# Mutating a minibinder against a Nocardia YbaB/EbfC protein

The target is a YbaB/EbfC DNA-binding family protein from Nocardia.

Target sequence: MSNERLQADAAMMMEAFAEQMSGIAEIQRNRSQLTATVTACDKRISVTVNADGILIETKFADDIKDLSYEEIALAMTQSVQAASAKVHKQARDLMQPLRERKERLPRLSELLDGAPDLGEMMPLAPPASIAPPDAAERRREEEPTMVFGDVEDVRPRSIVSDTDR

Starting binder: SYGNLQDLVGIVRWVIRKARELGMPDRKHRRLLRKLRELEEMVEKYRRMEEFYVANGMTRETWRELPELMGEIEAKAARIVEEAVS

Predicted starting complex, target first:
């Protein structure tokens, strides 16, 4: 390796890092503004969550009184889970074009002997269980296992969780 | 994030190693390794601050210090690389 080649390789690696950081910053800025709203019970209940799945707004219509407390509780749980799934999908959709672009490019280790590869922009952890607190599944989960794949690998997850972020 | 800054440290380390293989003098090599250690300390500071803000639910305004430290880390890394290849 010549000194001129080292200078070019270093510049390439620093540029790749800067491009990845710029992409991450743009995604984080856009993600920070994401919300999702779900209505339930003929729009008597409206819930809004932010990108972290945190409930930030709940609205009841005047005819909420037509629902039992049990109906409200169930609808709230399901609506928050559905809204969280929607915002998770929105966040995943923000990432997809950048992932596809990055995958078409060679990794740094493929171009440069011993070079580190840049990590994923937003590495995915297994999603948390949405099973009720007293579900049998939680008794068996004392030894958690990491399973690669989408974020939605808890069963049943399909109603609320999208695991593919 | 901390993971991305670890990648940046890896780039700087790689460049120093390759420059050493090309004949970097011992004195310059020791100086750059000291600067690399300083960079690693800044990255560890970033990690601690990030964990603190995540754990305490800090707002975007209180996270202003993280982007500033990130910029300082990136600038120092660039200067180390520039010196190593000059």
């Amino acid at each position: 390796m010549s000194n001129e080649r080292l200078q070019a390789d270093a510049a390439m690696m620093m540029e790749a890092f800067a491009e990845q950081m710029s992409g991450i910053a743009e995604i984080q800025r856009n993600r920070s503004q994401l919300t999702a709203t779900v209505t339930a019970c003929d729009k008597r209940i409206s819930v809004t969550v932010n990108a972290d799945g945190i409930l930030i707004e709940t609205k009841f219509a005047d005819d909420i009184k037509d629902l039992s407390y049990e109906e409200i509780a169930l609808a709230m749980t399901q609506s928050v889970q559905a809204a969280s799934a929607k915002v998770h999908k929105q966040a995943r959709d923000l990432m997809q074009p950048l992932r596809e672009r990055k995958e078409r490019l060679p990794r740094l280790s493929e171009l440069l002997d011993g070079a580190p590869d840049l990590g994923e922009m937003m590495p995915l952890a297994p999603p948390a269980s949405i099973a009720p607190p007293d579900a049998a599944e939680r008794r068996r989960e004392e030894e958690p296992t990491m399973v690669f794949g989408d974020v939605e690998d808890v069963r049943p997850r399909s109603i609320v969780s999208d695991t593919d972020r | 994030s901390y993971g991305n800054l670890q990648d940046l440290v890896g780039i700087v380390r790689w460049v120093i190693r390759k420059a050493r293989e090309l004949g970097m003098p011992d004195r310059k090599h020791r100086r750059l390794l000291r600067k690399l250690r300083e960079l690693e300390e800044m990255v560890e500071k970033y990690r601690r601050m990030e964990e603190f803000y995540v754990a305490n639910g800090m707002t975007r305004e209180t996270w202003r210090e993280l982007p500033e430290l990130m910029g300082e880390i990136e600038a120092k890394a660039a200067r180390i690389v520039e010196e190593a290849v000059s």

All structures and binding outcomes here come from computation, not experiment.

## P67Q + M70Q

What do two glutamines in the binder's helix 3 do?

Result: They are predicted to stabilize the complex. Position 67 makes no lasting contact either way, and Gln70 only grazes target Met21, against which Met70 packed. The gain may arise elsewhere: binder Glu50, Met58 and Trp63 now meet target Leu124, Pro127 and Gln28, respectively. This mutant becomes the best design so far.

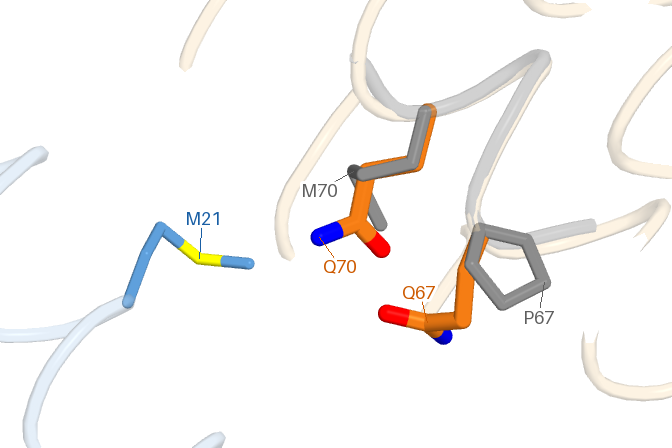
M70Q and P67Q near target Met21, with the old binder laid onto the new pose, old side chains gray, new ones orange and target residues blue. Each close-up shows one of several predicted models, with close polar atoms joined by dashes; the text counts only contacts that most of the models share.

## L22I + E50R + M58L

What about changing helix 1, helix 2 and a loop together?

Result: Predicted stability is essentially unchanged, and the mutations are dropped. Ile22 keeps leucine's contacts with target Met1 and Leu6 and adds Asn3. Arg50 and Leu58 retain their target loop contacts, so reversing the charge at 50 seems tolerable.

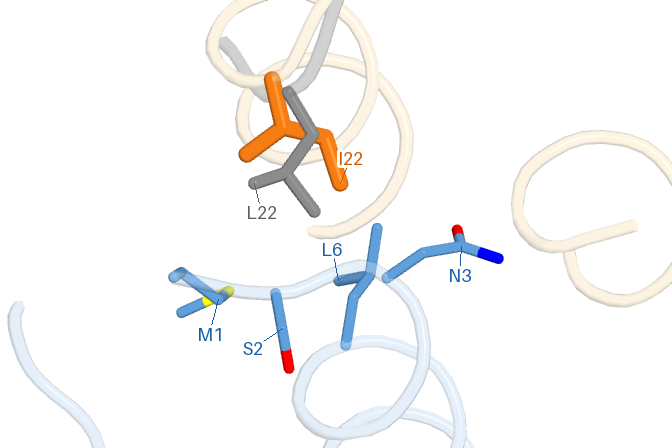
L22I beside target Met1, Ser2, Asn3 and Leu6.

## L8H + L22H + E74D

How do two helix 1 histidines and a shorter helix 3 acid fare?

Result: The mutant is predicted to destabilize the complex and is set aside. His8 still meets target Met14 and Phe17, but is more polar than leucine. His22 lets go of target Met1 and Leu6, and Asp74 scarcely reaches Phe17. Any of these could contribute.

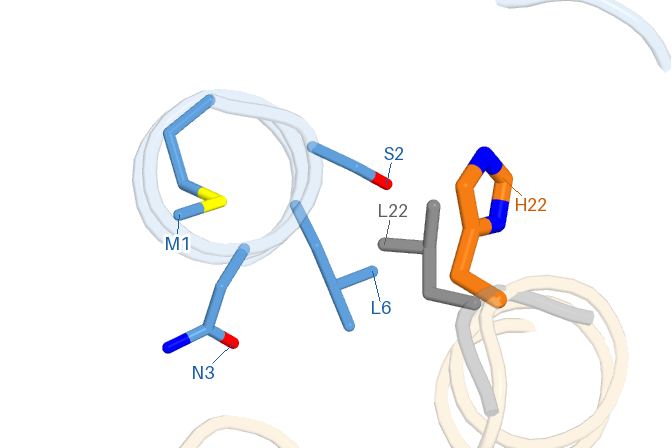
L22H beside target Met1, Ser2, Asn3 and Leu6.

## G10M + W14Y

What if helix 1 gains a methionine and swaps aromatic rings?

Result: The predicted stability holds level, so neither mutation is kept. Tyr14, smaller than tryptophan, loses target Leu6, Asp9 and Leu112 but retains Met13 and the Asp113–Pro116 loop. Met10 packs against target Pro116, perhaps compensating.

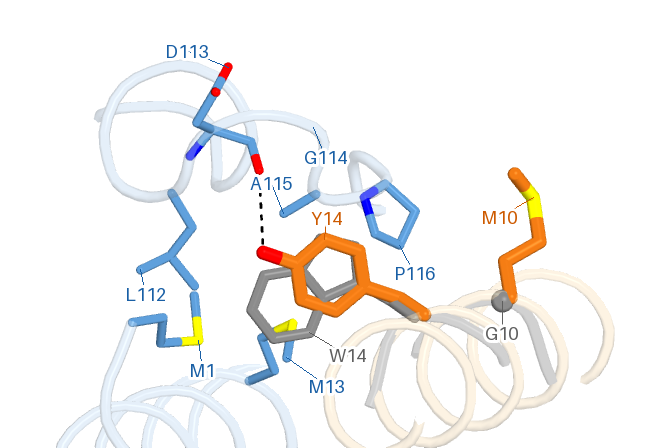
W14Y and G10M with target Met1, Met13 and Leu112–Pro116.

## I11E + R17E + E50D

What follows from acidic substitutions in helices 1 and 2?

Result: They are predicted to destabilize the complex severely and are discarded. No reliable binding arrangement emerges, so new contacts cannot be read. Binder Ile11 lay against target Met13, and a charge in that nonpolar setting is a plausible, unisolated cause.

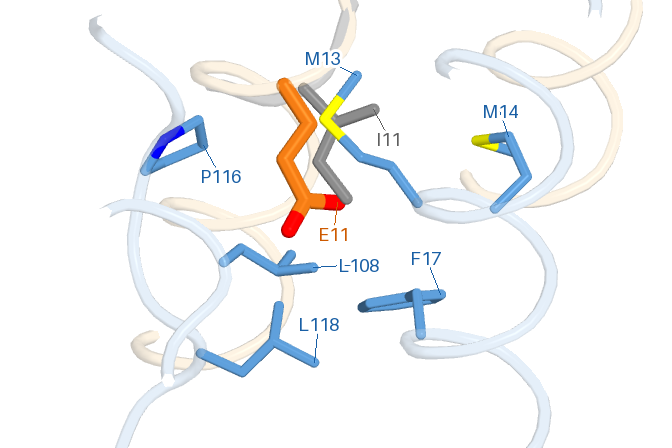
I11E, laid onto the earlier design's pose, among target Met13, Met14, Phe17, Leu108, Pro116 and Leu118.

## L22R + E50K + E74D

And two positive charges alongside the shorter acid?

Result: This combination is predicted to destabilize the complex and is not kept. Arg22 trades target Met1 and Leu6 for Ser2, Lys50 stays on Leu124, and Asp74 again hardly reaches Phe17. Both destabilizing mutants containing E74D also alter position 22, so their effects remain entangled.

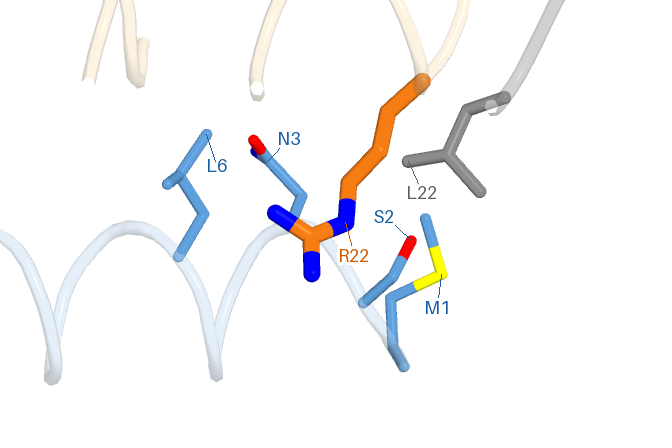
L22R beside target Met1, Ser2, Asn3 and Leu6.

## L22N + Q70P + E74V

How does asparagine at 22 fare with proline and valine in helix 3?

Result: No appreciable change in stability is predicted, and the best design so far stands. Asn22 gives up target Leu6 but hydrogen-bonds to the Met1 backbone. Pro70 leaves target Met21, and Val74 only brushes Phe17, suggesting that thinner packing there need not be costly.

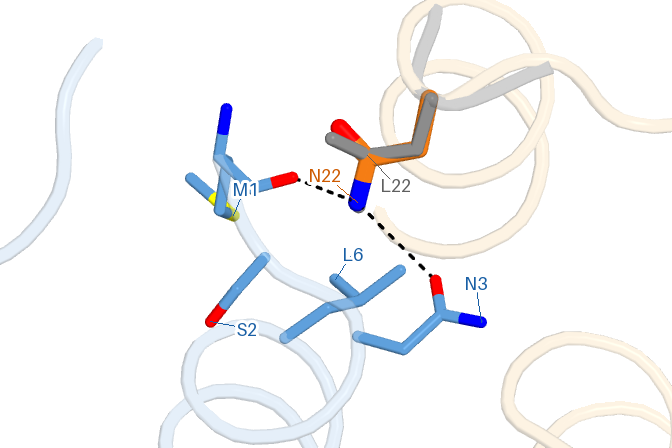
L22N beside target Met1, Ser2, Asn3 and Leu6.

## G10D + E68R + A75S

What happens with aspartate in helix 1 and two changes in helix 3?

Result: The trio is predicted to stabilize the complex and is carried forward. Asp10 rests against target Pro116, which glycine hardly touched, and binder Trp14 gains a hydrogen bond to the target's Gly114 backbone. Replacing flexible glycine may also steady the helix. Arg68 and Ser75 make no persistent target contact, though indirect contributions remain possible.

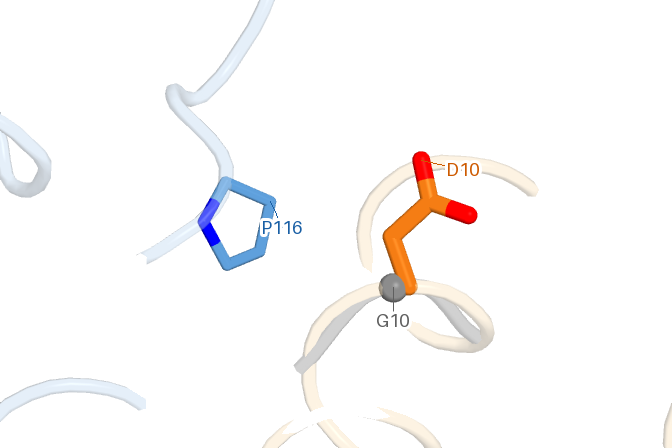
G10D beside target Pro116.

## L66E + A78V

What do glutamate and valine do in helix 3?

Result: The pair is predicted to destabilize the complex and is dropped. Glu66 loses leucine's faint contact with target Leu124, while Val78, like alanine, only skims Met14. Binder Trp63 also leaves target Pro127. These modest changes do not clearly explain the outcome.

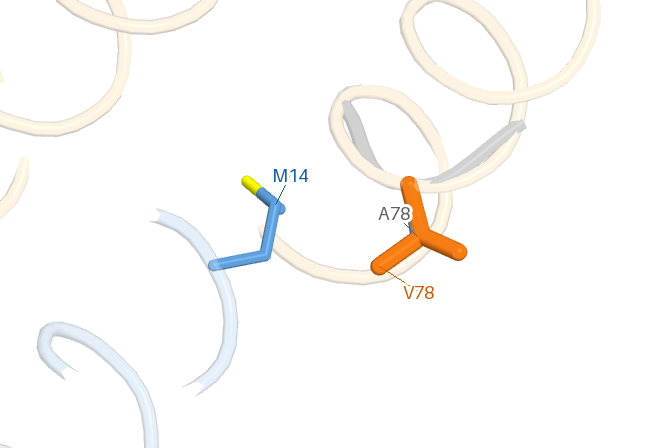
A78V beside target Met14.

## L22N + W63F

What if asparagine at 22 accompanies a smaller ring in helix 3?

Result: Predicted stability barely moves, and the mutant is not adopted. Asn22 hydrogen-bonds to the backbone of target Met1 and Ser2. Phe63 loses target Ala125 and Pro127 but keeps Gln28, Leu124 and Pro126, so a smaller aromatic seems adequate.

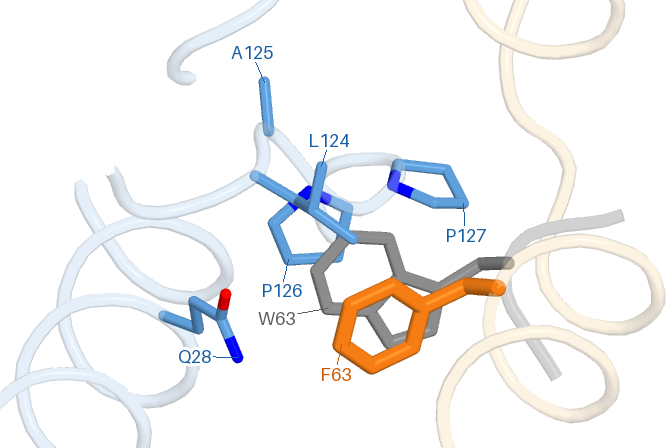
W63F with target Gln28 and Leu124–Pro127.

## L8M + K18Q + E74M

How do methionines in helices 1 and 3 fare with glutamine at 18?

Result: They are predicted to destabilize the complex sharply and are left behind. Met8 keeps target Phe17 but loses Met14, perhaps fitting less snugly than branched leucine. Gln18 removes a positive charge while touching target Met1 and Leu6, and Met74 stays on Phe17. The contacts hardly account for so large an effect.

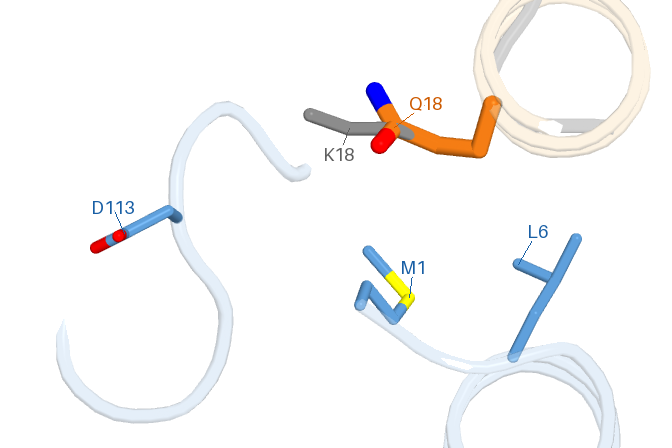
K18Q with target Met1, Leu6 and Asp113.

## A19V + W63P

What about valine in helix 1 and proline in helix 3?

Result: This mutant is predicted to destabilize the complex greatly and is discarded. Val19 gains packing against target Leu6. Pro63, however, only grazes target Pro127, whereas tryptophan spanned Gln28 and Leu124–Pro127. Losing that broad ring probably dominates.

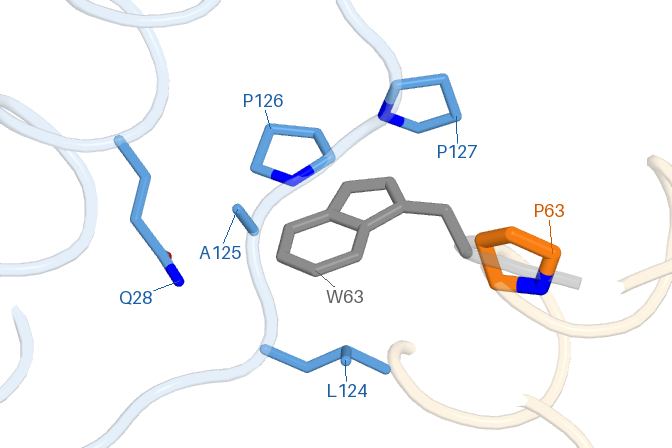
W63P with target Gln28 and Leu124–Pro127.

## L22N + E74I + A77G

How does asparagine at 22 fare with isoleucine and glycine in helix 3?

Result: Together they are predicted to stabilize the complex, giving a new best design so far. Ile74 covers target Met21 as well as Phe17, and binder Asp7 and Ile11 now meet Phe17 too. Asn22 again hydrogen-bonds to the target's Met1 backbone, while Gly77 loses a marginal contact with Met14. Earlier L22N mutants were level, so fuller nonpolar packing is the likelier explanation.

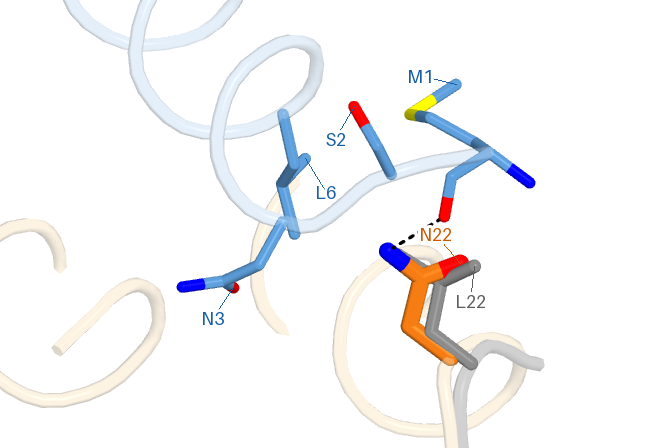
L22N beside target Met1, Ser2, Asn3 and Leu6.

## D10I + W63N

What if position 10 turns nonpolar and position 63 polar?

Result: The exchange is predicted to destabilize the complex markedly and is not retained. Ile10 still meets target Pro116, but Asn63 holds none of tryptophan's contacts. The binder shifts, and its Ser1 leaves target Met122. As with proline, the missing aromatic surface is the likely cause.

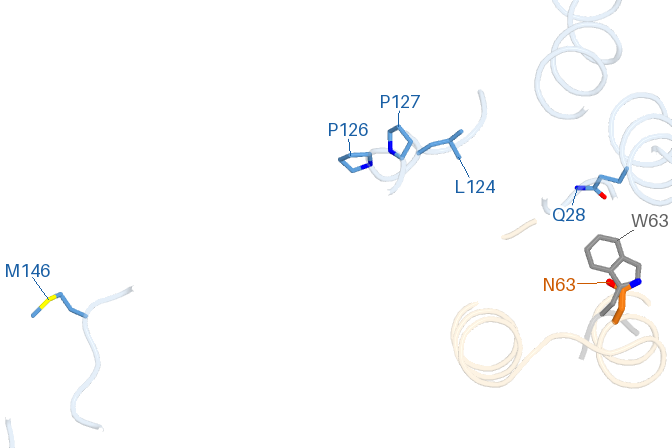
W63N with target Gln28, Leu124, Pro126, Pro127 and Met146.

## L8F + I11T

What comes of enlarging one helix 1 residue and making another more polar?

Result: The mutations are predicted to destabilize the complex strongly, and both are dropped. Phe8 still meets target Met14 and Phe17, whereas Thr11 keeps Met13 but loses Phe17. The binder shifts, losing contacts with target Ile24 and Met122. Either extra bulk or reduced nonpolar surface could be responsible.

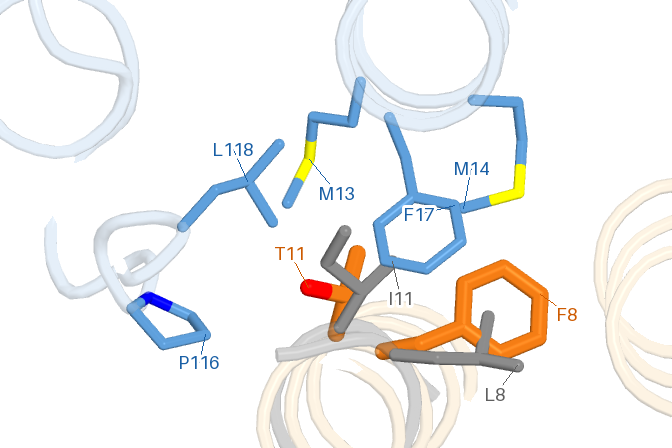
I11T and L8F among target Met13, Met14, Phe17, Pro116 and Leu118.

## N4A + R68V + V85Q

What about changing both ends of the binder along with position 68?

Result: The mutant is predicted to destabilize the complex substantially and is set aside. Ala4 touches target Met21 but loses Ile24 and cannot make asparagine's hydrogen bonds to the Glu120 and Met122 backbone. Gln85 loses target Leu6 and backbone hydrogen bonds to Asn3 and Gln7. Arg68 only brushed target Val151, so the changes at the ends probably matter more.

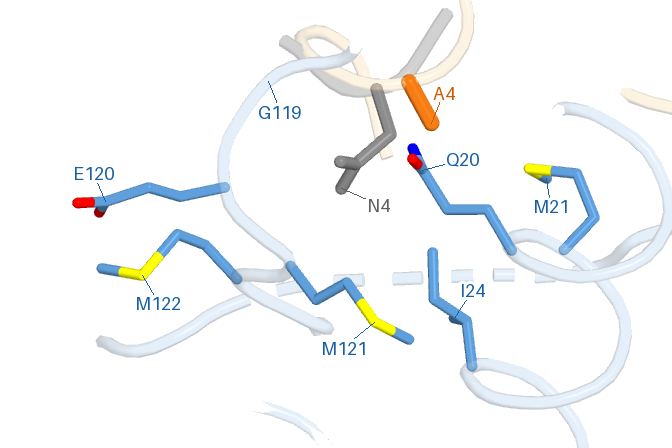
N4A with target Gln20, Met21, Ile24 and Gly119–Met122.

## What the predictions favor

The best design overall carries G10D + L22N + P67Q + E68R + M70Q + E74I + A75S + A77G and is predicted to form a far more stable complex than the starting binder.

Final binder: SYGNLQDLVDIVRWVIRKARENGMPDRKHRRLLRKLRELEEMVEKYRRMEEFYVANGMTRETWRELQRLQGEIISKGARIVEEAVS

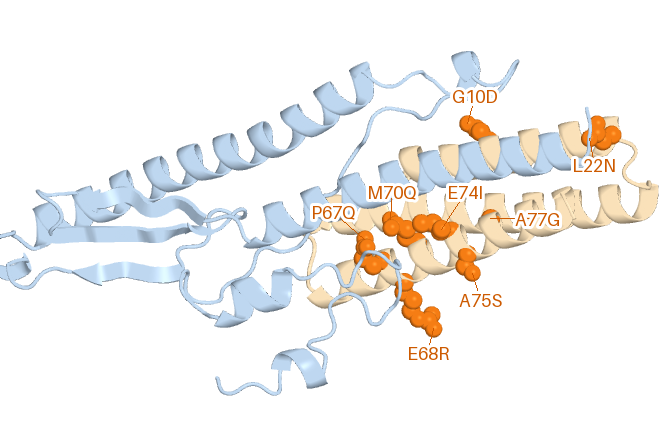
The final complex, with the target pale blue, the binder pale orange and side chains that differ from the start as orange spheres.

Because mutations came in groups, individual preferences are inferences. The predictions favor branched nonpolar side chains against the target's helical Met13, Met14, Phe17 and Met21, supplied by binder Leu8, Ile11, Ile74 and Val81, with Val85 on target Leu6.

The target's loops appear to suit aromatic rings: binder position 14 against Gly114–Pro116, and 63 against Leu124–Pro127. Tryptophan serves at both, while tyrosine at 14 and phenylalanine at 63 seem tolerated. Small polar binder residues complete the interface, with Asn4, Asp7 and Asn22 hydrogen-bonding to target backbone and Asp10 lying against target Pro116.

The predictions argue against removing the ring at binder position 63, making 11 polar, replacing Leu8, shortening Glu74 to aspartate, or giving up Asn4 and Val85 together.